How do you grip a surface where small hydrophobic side chains lie exposed along helices, charged residues line the edge, and a neighboring loop offers a mix of nonpolar groups and polar backbone? That was the problem posed by this site on a bacterial DUF4439 domain-containing protein. All structures and effects on binding described here were inferred by computation, not observed in experiments.

Target sequence: MTGTDALQTTLAAEHAAVWIYGVLGGQTSQSSQPALYDAVTTAYVTHRSRRDQLVRWVRDADEVPVAAEVAYELPNAARTPAELKAIGLQVEQRCAAAYADLVGRTTEDERAWGVNALVESAVRQLDFDGDPTDLPGIDA

Starting minibinder, 82 residues: MSEFKISKEGAEEIIELLKSDEIFKKVIEKPLKEIGKTVEEVIEELREILKSPDDEGAYVYDPEIIAILQAIQELAKRLKKR

Predicted starting complex, target first:
Amino acid sequence: MTGTDALQTTLAAEHAAVWIYGVLGGQTSQSSQPALYDAVTTAYVTHRSRRDQLVRWVRDADEVPVAAEVAYELPNAARTPAELKAIGLQVEQRCAAAYADLVGRTTEDERAWGVNALVESAVRQLDFDGDPTDLPGIDA
Amino acid sequence: MSEFKISKEGAEEIIELLKSDEIFKKVIEKPLKEIGKTVEEVIEELREILKSPDDEGAYVYDPEIIAILQAIQELAKRLKKR
């Protein structure tokens, strides 16, 4: 499996993250849940930035970036703050796993970027009630 | 369960990775600084854990520090397998 394959697998994970955080953003109230809203909004921006970077690297390797799916399944109804946090936690766990794989299959700039992304996703799980002793949550 | 500690095995793995691969050291500088720590402080704390008679050492860490250290520990484990 090449480094470009790892970039594409990670890009697929980020496509899901962008879509899912878009849903969470629509379900989160800034007035009644300001901390959760800030976490969701920050994560959304971060995952869009990661997606865009992965697209650039895939194109630089003369490959066609994998497309996003039309929609993604959510593990719950996405109604309550606890449900929204559970979704954010799952997304960050999946992204952490993708970045751990990316780090193992890349070098130099891609690897350094992957290490940073993994650490960010591990810390972000705390915003979604992740258990610090289970981080970075890669077993999923 | 309420205590956030690093085991001696974890401390050894983290110290070894941070000493052997500058990328990891540089990457964690910023998130540690945001919570008032330096990489050097964390390395020294991990060394004190290794000297402790207890299996898990003397330091109880904030959740953000644990998240950072456990991510690094897991990467160290995966990279050793290669």
């Amino acid at each position: 499996m090449t480094g470009t394959d790892a970039l594409q697998t990670t890009l697929a994970a980020e496509h899901a993250a962008v879509w899912i955080y878009g849903v969470l953003g629509g379900q989160t109230s800034q007035s009644s849940q300001p901390a959760l809203y800030d976490a969701v909004t920050t994560a959304y921006v971060t995952h869009r930035s990661r997606r865009d970077q992965l697209v650039r690297w895939v194109r630089d390797a003369d490959e066609v970036p994998v497309a996003a799916e039309v929609a993604y399944e959510l593990p719950n109804a996405a109604r309550t703050p606890a449900e929204l946090k559970a979704i954010g936690l799952q997304v960050e766990q999946r992204c952490a796993a993708a970045y751990a794989d990316l780090v193992g299959r890349t070098t130099e700039d891609e690897r350094a970027w992957g290490v940073n992304a993994l650490v960010e996703s591990a810390v972000r799980q705390l915003d979604f009630d992740g258990d610090p002793t289970d981080l970075p949550g890669i077993d999923a | 369960m309420s205590e956030f500690k690093i085991s001696k095995e974890g401390a050894e793995e983290i110290i070894e990775l941070l000493k052997s691969d500058e990328i990891f050291k540089k990457v964690i500088e910023k998130p540690l600084k945001e919570i008032g720590k330096t990489v050097e402080e964390v390395i020294e704390e991990l060394r004190e854990i290794l000297k402790s008679p207890d299996d898990e050492g003397a330091y109880v860490y904030d959740p953000e520090i644990i998240a950072i250290l456990q991510a690094i520990q897991e990467l160290a484990k995966r990279l050793k397998k290669r």

The first mutant combined F4D and I28M. On the binder's first strand, F4 rested against target P132 and T133, while I28 in helix 2 grazed target V119. With this pair, the binder ended up with weaker predicted binding than the starting design. No reliable pose emerged, so the cause was unclear.

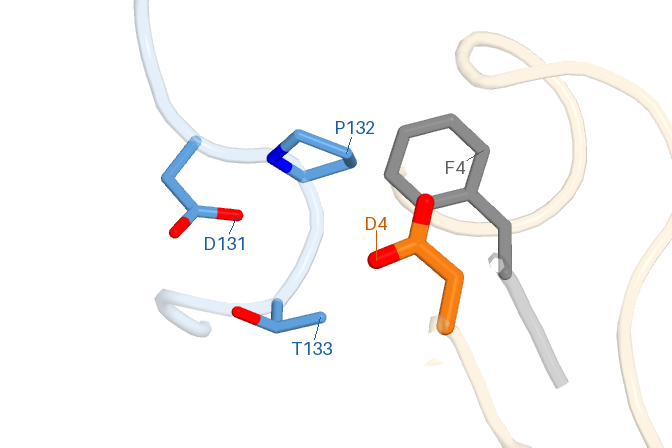
F4D beside target D131, P132 and T133, with the old side chain gray, the new one orange and target residues blue. In every panel, a dashed line is a polar contact in that particular model; the description keeps to bonds found in a majority of the models.

V27I and Q70L changed a helix 2 valine lying against target V115 and N116, and a helix 4 glutamine touching target T133. Given both, the binder was expected to bind worse. It could not be placed with confidence, leaving no contacts to explain why.

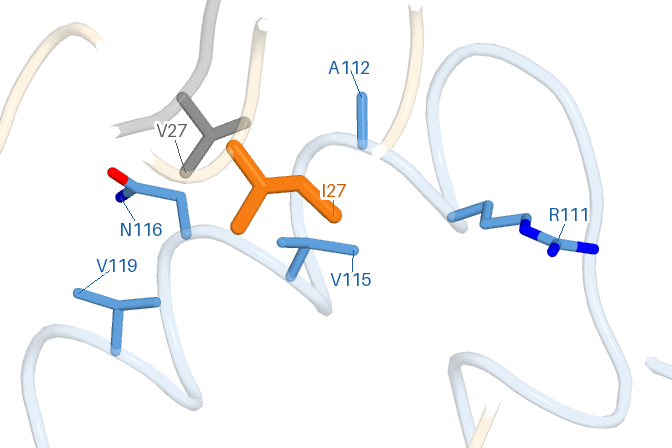
V27I, overlaid on the earlier design's pose, near target A112, V115 and N116.

I66N and A71L both fell in helix 4, where I66 met target P132 and A71 met target V119. Adding them was predicted to weaken binding. The pose was uncertain, so a lost hydrophobic contact at 66 or crowding at 71 could only be guesses.

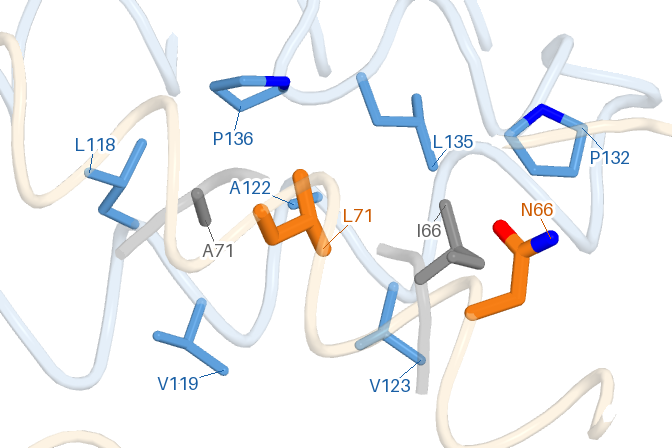
A71L and I66N, overlaid on the earlier design's pose, with target L118, V119 and P132.

F24M and P63A replaced a helix 2 ring touching target V115 and a helix 4 proline touching target L126 and P132. This mutant showed a loss of predicted affinity. Without a trustworthy bound structure, neither change could be singled out.

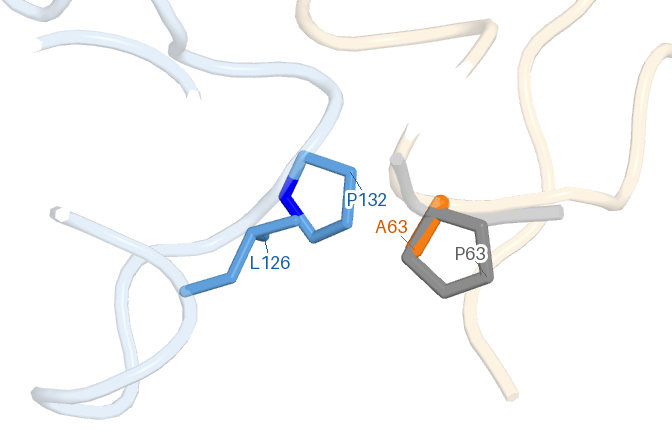
P63A next to target L126 and P132.

F4L and P31H altered the phenylalanine on target P132 and T133 and a helix 2 proline on target V119. Here the binder ended up binding far better in the prediction, and the mutant became the best design so far. H31 kept the V119 contact and hydrogen-bonded to target N116, whereas L4 only brushed T133. Elsewhere, binder R82 gained a salt bridge to target D101. The new polar bonds plausibly helped, as might removing a proline from a helix, although the two changes were not tested apart.

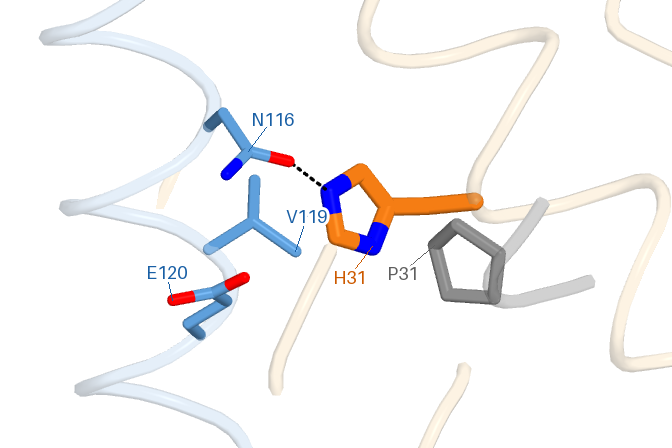
P31H with target N116, V119 and E120.

On that background came Q70R and R78E in helix 4. Q70 had hydrogen-bonded to the backbone of target T133 and leaned on L135, and R78 had touched target A100. With these changes, the binder was expected to hold the target less well. R70 bonded to the backbone of P132 instead, and E78 sat near target D101, where repulsion between carboxylates may have carried a cost.

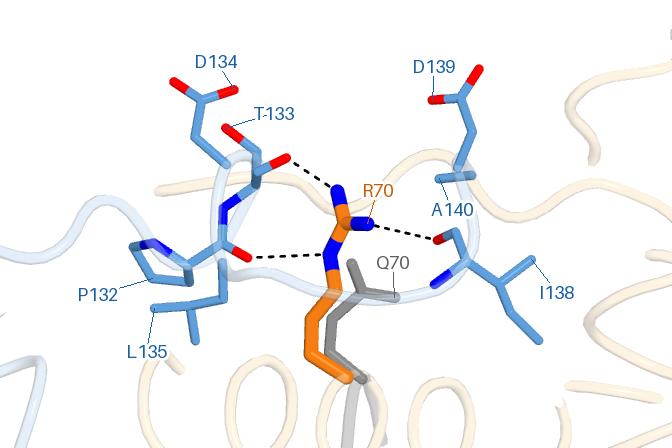
Q70R beside the target loop, including P132, T133 and L135.

A71I and L79F enlarged two helix 4 residues that made only glancing contact, A71 with target L118, A122 and L135, and L79 with target G104 and R111. Adding them made computed binding weaker. I71 pressed on target L118, V119 and A122, and F79 on V103 and R111, but binder A67, I68 and L75 each lost a contact. The added bulk may have propped the helix away from the surface.

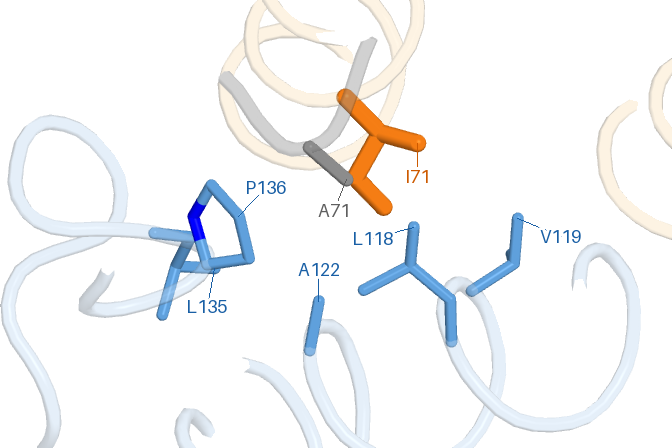
A71I among target L118, V119 and A122.

The next mutant carried V27S and R82K. V27 had covered target A112, V115 and N116, while the terminal R82 paired with target D101 and lay against R105. The predicted affinity loss was large. S27 kept V115 and hydrogen-bonded to the A112 backbone, but K82 found no stable partner. Reduced hydrophobic packing, the missing salt bridge or both could have been responsible.

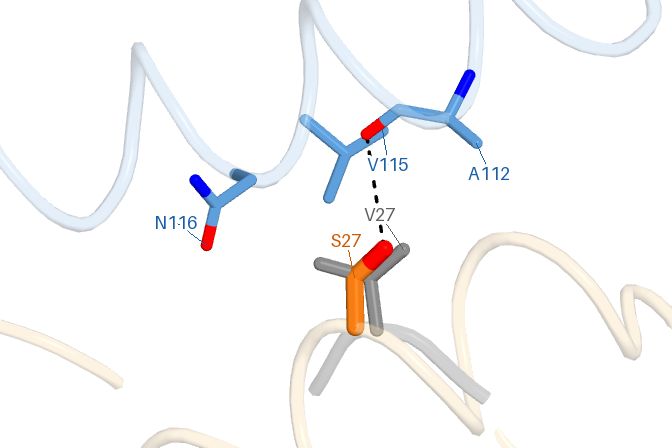
V27S facing target A112, V115 and N116.

D21F and R82H replaced two charged loop residues, which formed salt bridges with target R111 and D101, respectively. The binder ended up with far weaker modelled binding. Neither new ring engaged the target steadily, suggesting that these rings were poor substitutes for the charge pairs at the edge of the site.

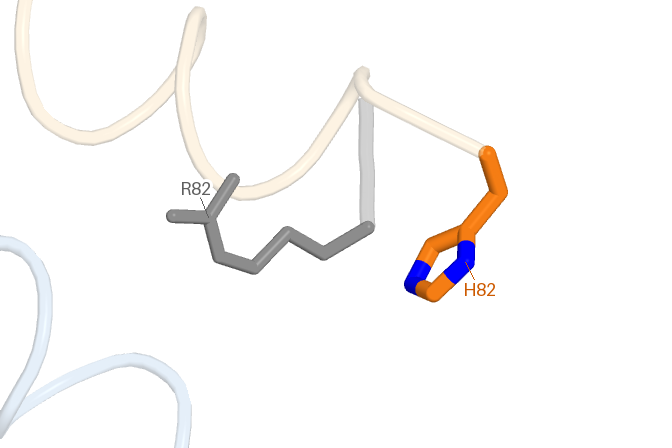
R82H, with the old binder overlaid on the new pose and no target residue near enough to draw.

H31Y and R82K changed the histidine on target N116 and V119 and the arginine paired with target D101. Given this combination, the binder was predicted to bind far worse. Y31 actually hydrogen-bonded to N116 and reached target E120, but K82 again went unpartnered, and binder E64, I68 and Q70 lost packing. Extra contacts at one position apparently could not offset the losses elsewhere.

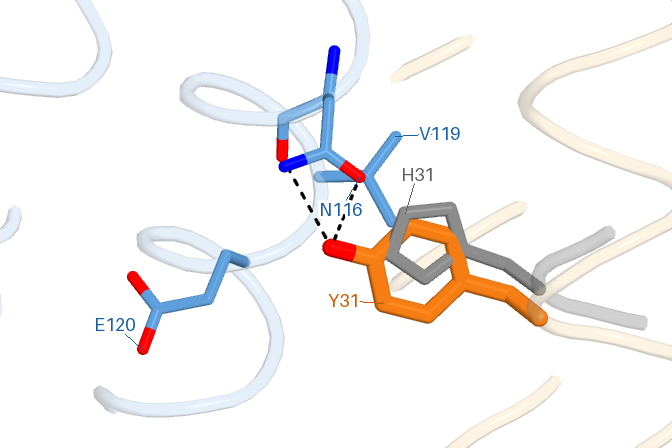
H31Y with target N116, V119 and E120.

I23T, E64K and I66A came together. I23 in helix 2 had nestled against target E108, R111 and A112; in helix 4, E64 had touched target V123, and I66 target P132 and T133. Adding all three was expected to weaken binding. T23 retained only A112, A66 only P132, and K64 merely skimmed target L126. Shrinking the two isoleucines probably gave up useful packing, though binder R82 also lost its salt bridge.

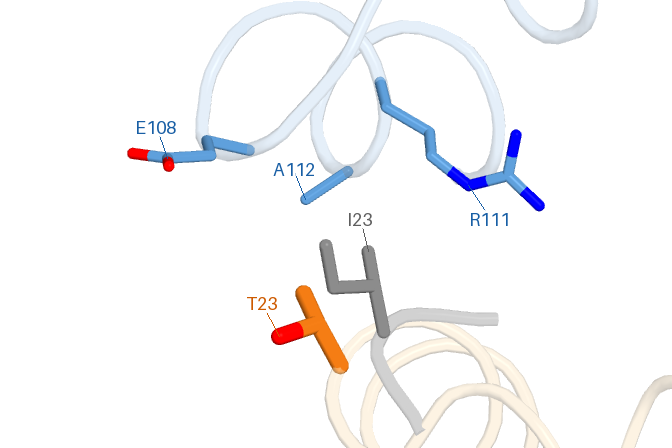
I23T beside target E108, R111 and A112.

F24I and Q73Y changed the ring on target V115 and a helix 4 glutamine with no lasting target contact. The mutant showed a large gain in predicted affinity and became the best design so far. I24 still touched V115, while Y73 reached target P136 and G137. Binder L4 and I6 also picked up target I138. A broader hold on the target loop seemed a likely reason, though I24 may have contributed.

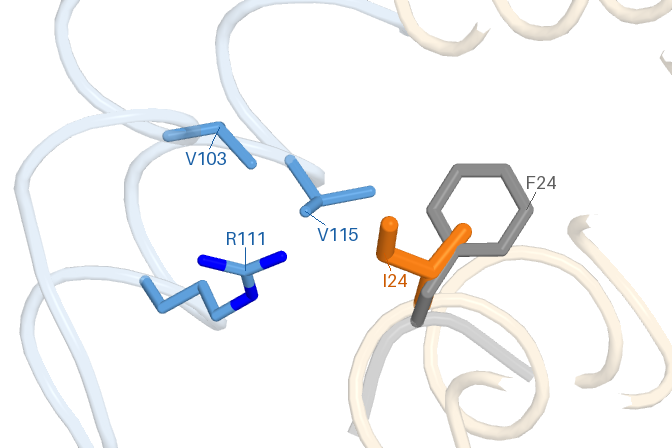
F24I near target V103, R111 and V115.

With those retained, Q70P, R78F and R82K were tried. Q70 now hydrogen-bonded to the target backbone at P132 and L135, R78 touched target A97 and A100, and R82 bonded to the backbone of target G104. The binder ended up far worse in predicted binding. P70 kept some packing without the hydrogen bonds, F78 lay on target A100 and D101, and K82 disengaged. Proline cannot donate a hydrogen bond and may also have strained helix 4.

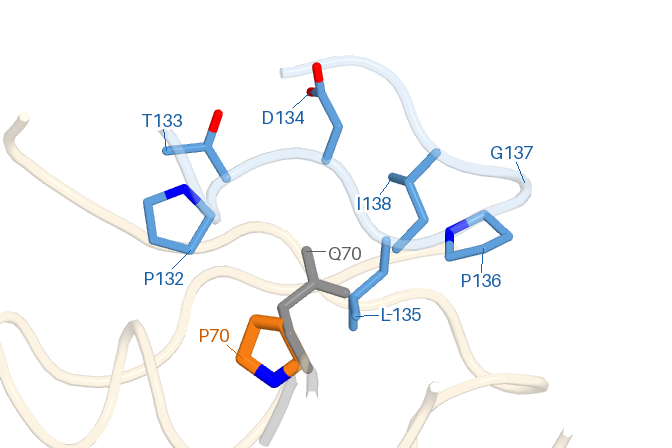
Q70P against the target loop from P132 to I138.

D21N and Q70M replaced the aspartate paired with target R111 and the glutamine bonded to the target loop's backbone. Given these, the binder was expected to bind less tightly. N21 only grazed R111, and M70 only brushed the loop. Neutralizing the aspartate and giving up the snug fit at 70 were both plausible causes.

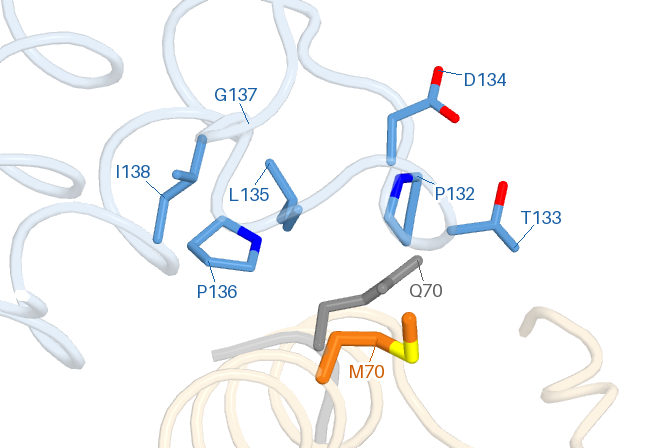
Q70M near target P132, T133, L135 and P136.

G10D and R82L changed a helix 1 glycine with no steady partner and the arginine lying on target G104 and R105. Adding them made little difference to predicted binding, and they were not kept. D10 stayed unengaged, L82 touched G104, and binder R78 formed a salt bridge with target D101. That bridge may have compensated, so arginine at 82 was not indispensable.

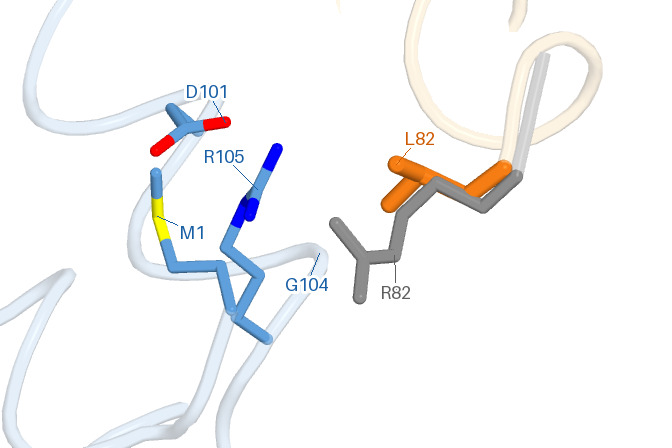
R82L with target D101, G104 and R105.

E56I was then combined with Q70R and R78E. E56, on strand 2, had no stable target contact, Q70 bonded to the backbone of target P132 and L135, and R78 rested on target A97 and A100. The mutant gained predicted affinity and became the best design so far. I56 just reached target A140, R70 lay along P132 and L135 without those hydrogen bonds, and E78 again sat near target D101. These contacts did not explain the gain. Since Q70R and R78E had fared worse before, the difference presumably came from I56, the intervening F24I and Q73Y, or both.

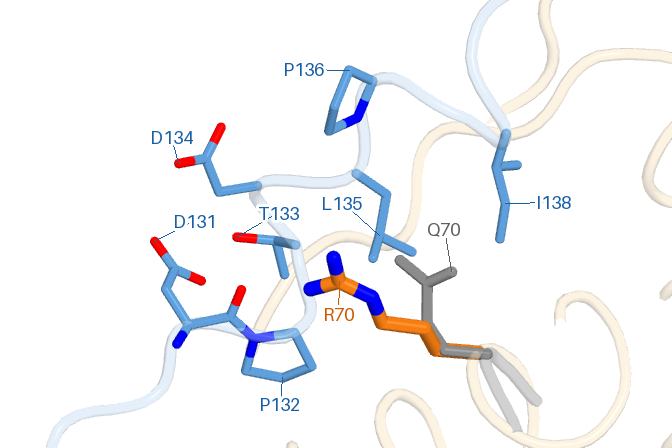
Q70R alongside target P132, L135 and I138.

From that design, I23N and Y73F altered the isoleucine on target E108, R111 and A112, and the tyrosine that now hydrogen-bonded to the backbone of target G137 and touched I138. The binder ended up with far weaker computed binding. N23 lost its hold, and F73 touched only target P136. Losing either the hydrophobic side chain or the tyrosine hydroxyl could have mattered.

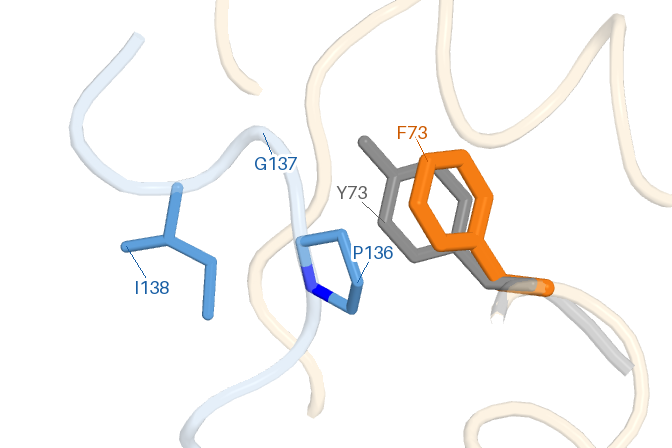
Y73F beside target P136, G137 and I138.

S2V and G10N changed a strand 1 serine that grazed target T133 and the unengaged helix 1 glycine. Given both, the binder was expected to bind about as before, and neither was carried forward. V2 still skimmed T133. N10 hydrogen-bonded to the backbone of target P136, but binder Y73 lost its bond to target G137, perhaps an even trade.

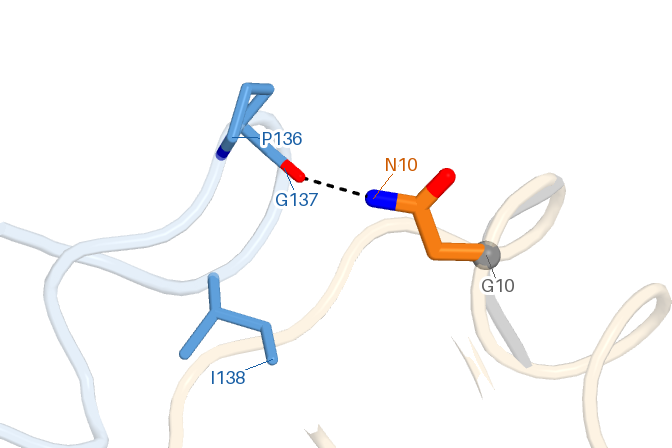
G10N near target P136, G137 and I138.

V27S, Y73Q and R82K replaced the valine on target A112, V115 and N116, the tyrosine on target G137 and I138, and the arginine bonded to target D101 and G104. Adding them was predicted to make binding much weaker. S27 kept only V115, Q73 had no steady contact, and K82 touched G104 without the polar bonds, close to the positive target R105. The interface seemed to have loosened in several places at once.

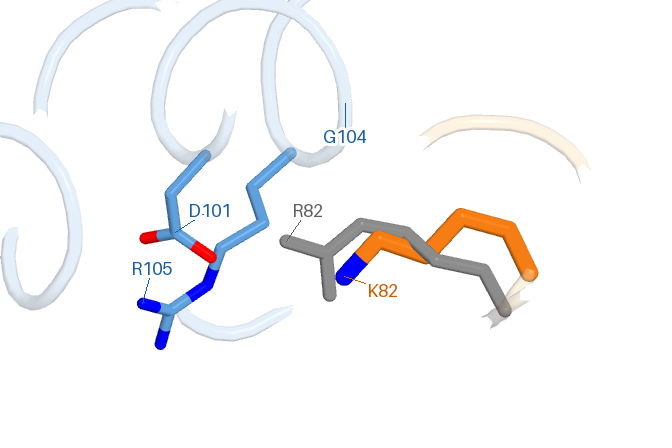
R82K with target D101, G104 and R105.

The best design overall therefore carried F4L, F24I, P31H, E56I, Q70R, Q73Y and R78E. It was predicted to bind far better than the start, with a confidently modelled interface.

Its sequence: MSELKISKEGAEEIIELLKSDEIIKKVIEKHLKEIGKTVEEVIEELREILKSPDDIGAYVYDPEIIAILRAIYELAKELKKR

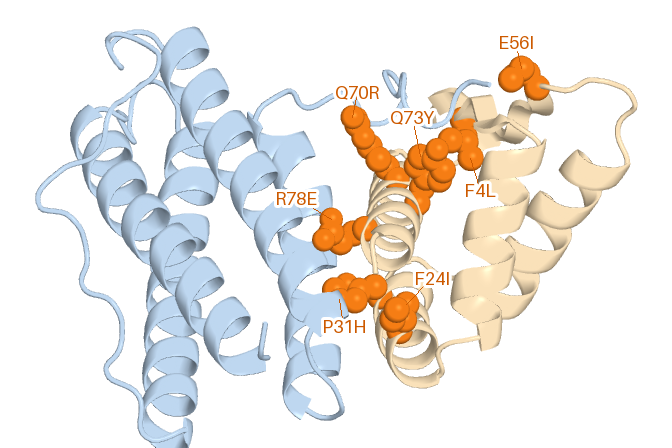
The final complex, with the target pale blue, the binder pale orange and side chains that differ from the start as orange spheres.

For this target, the predictions favored aliphatic side chains at binder positions 23, 24 and 27 over the patch around target A112 and V115, with H31 hydrogen-bonding to target N116. On binder helix 4, they favored alanines at 67 and 71, with I68 and L75 covering target V119, L118 and V103. The target loop was held by binder I6, I66, R70 and Y73, whose ring and hydroxyl offered both packing and a backbone hydrogen bond. At the edge, they favored an acidic binder residue at 21 opposite target R111 and arginine at 82 opposite target D101, though leucine at 82 was tolerated once. The value of binder R70 and E78 depended on context.

The predictions disfavored mutants with small polar residues at binder 23 or 27, extra bulk at 71, proline at 70, replacement of Y73, or lysine or histidine at 82. Because every mutant combined changes, those preferences remained inferences about individual positions.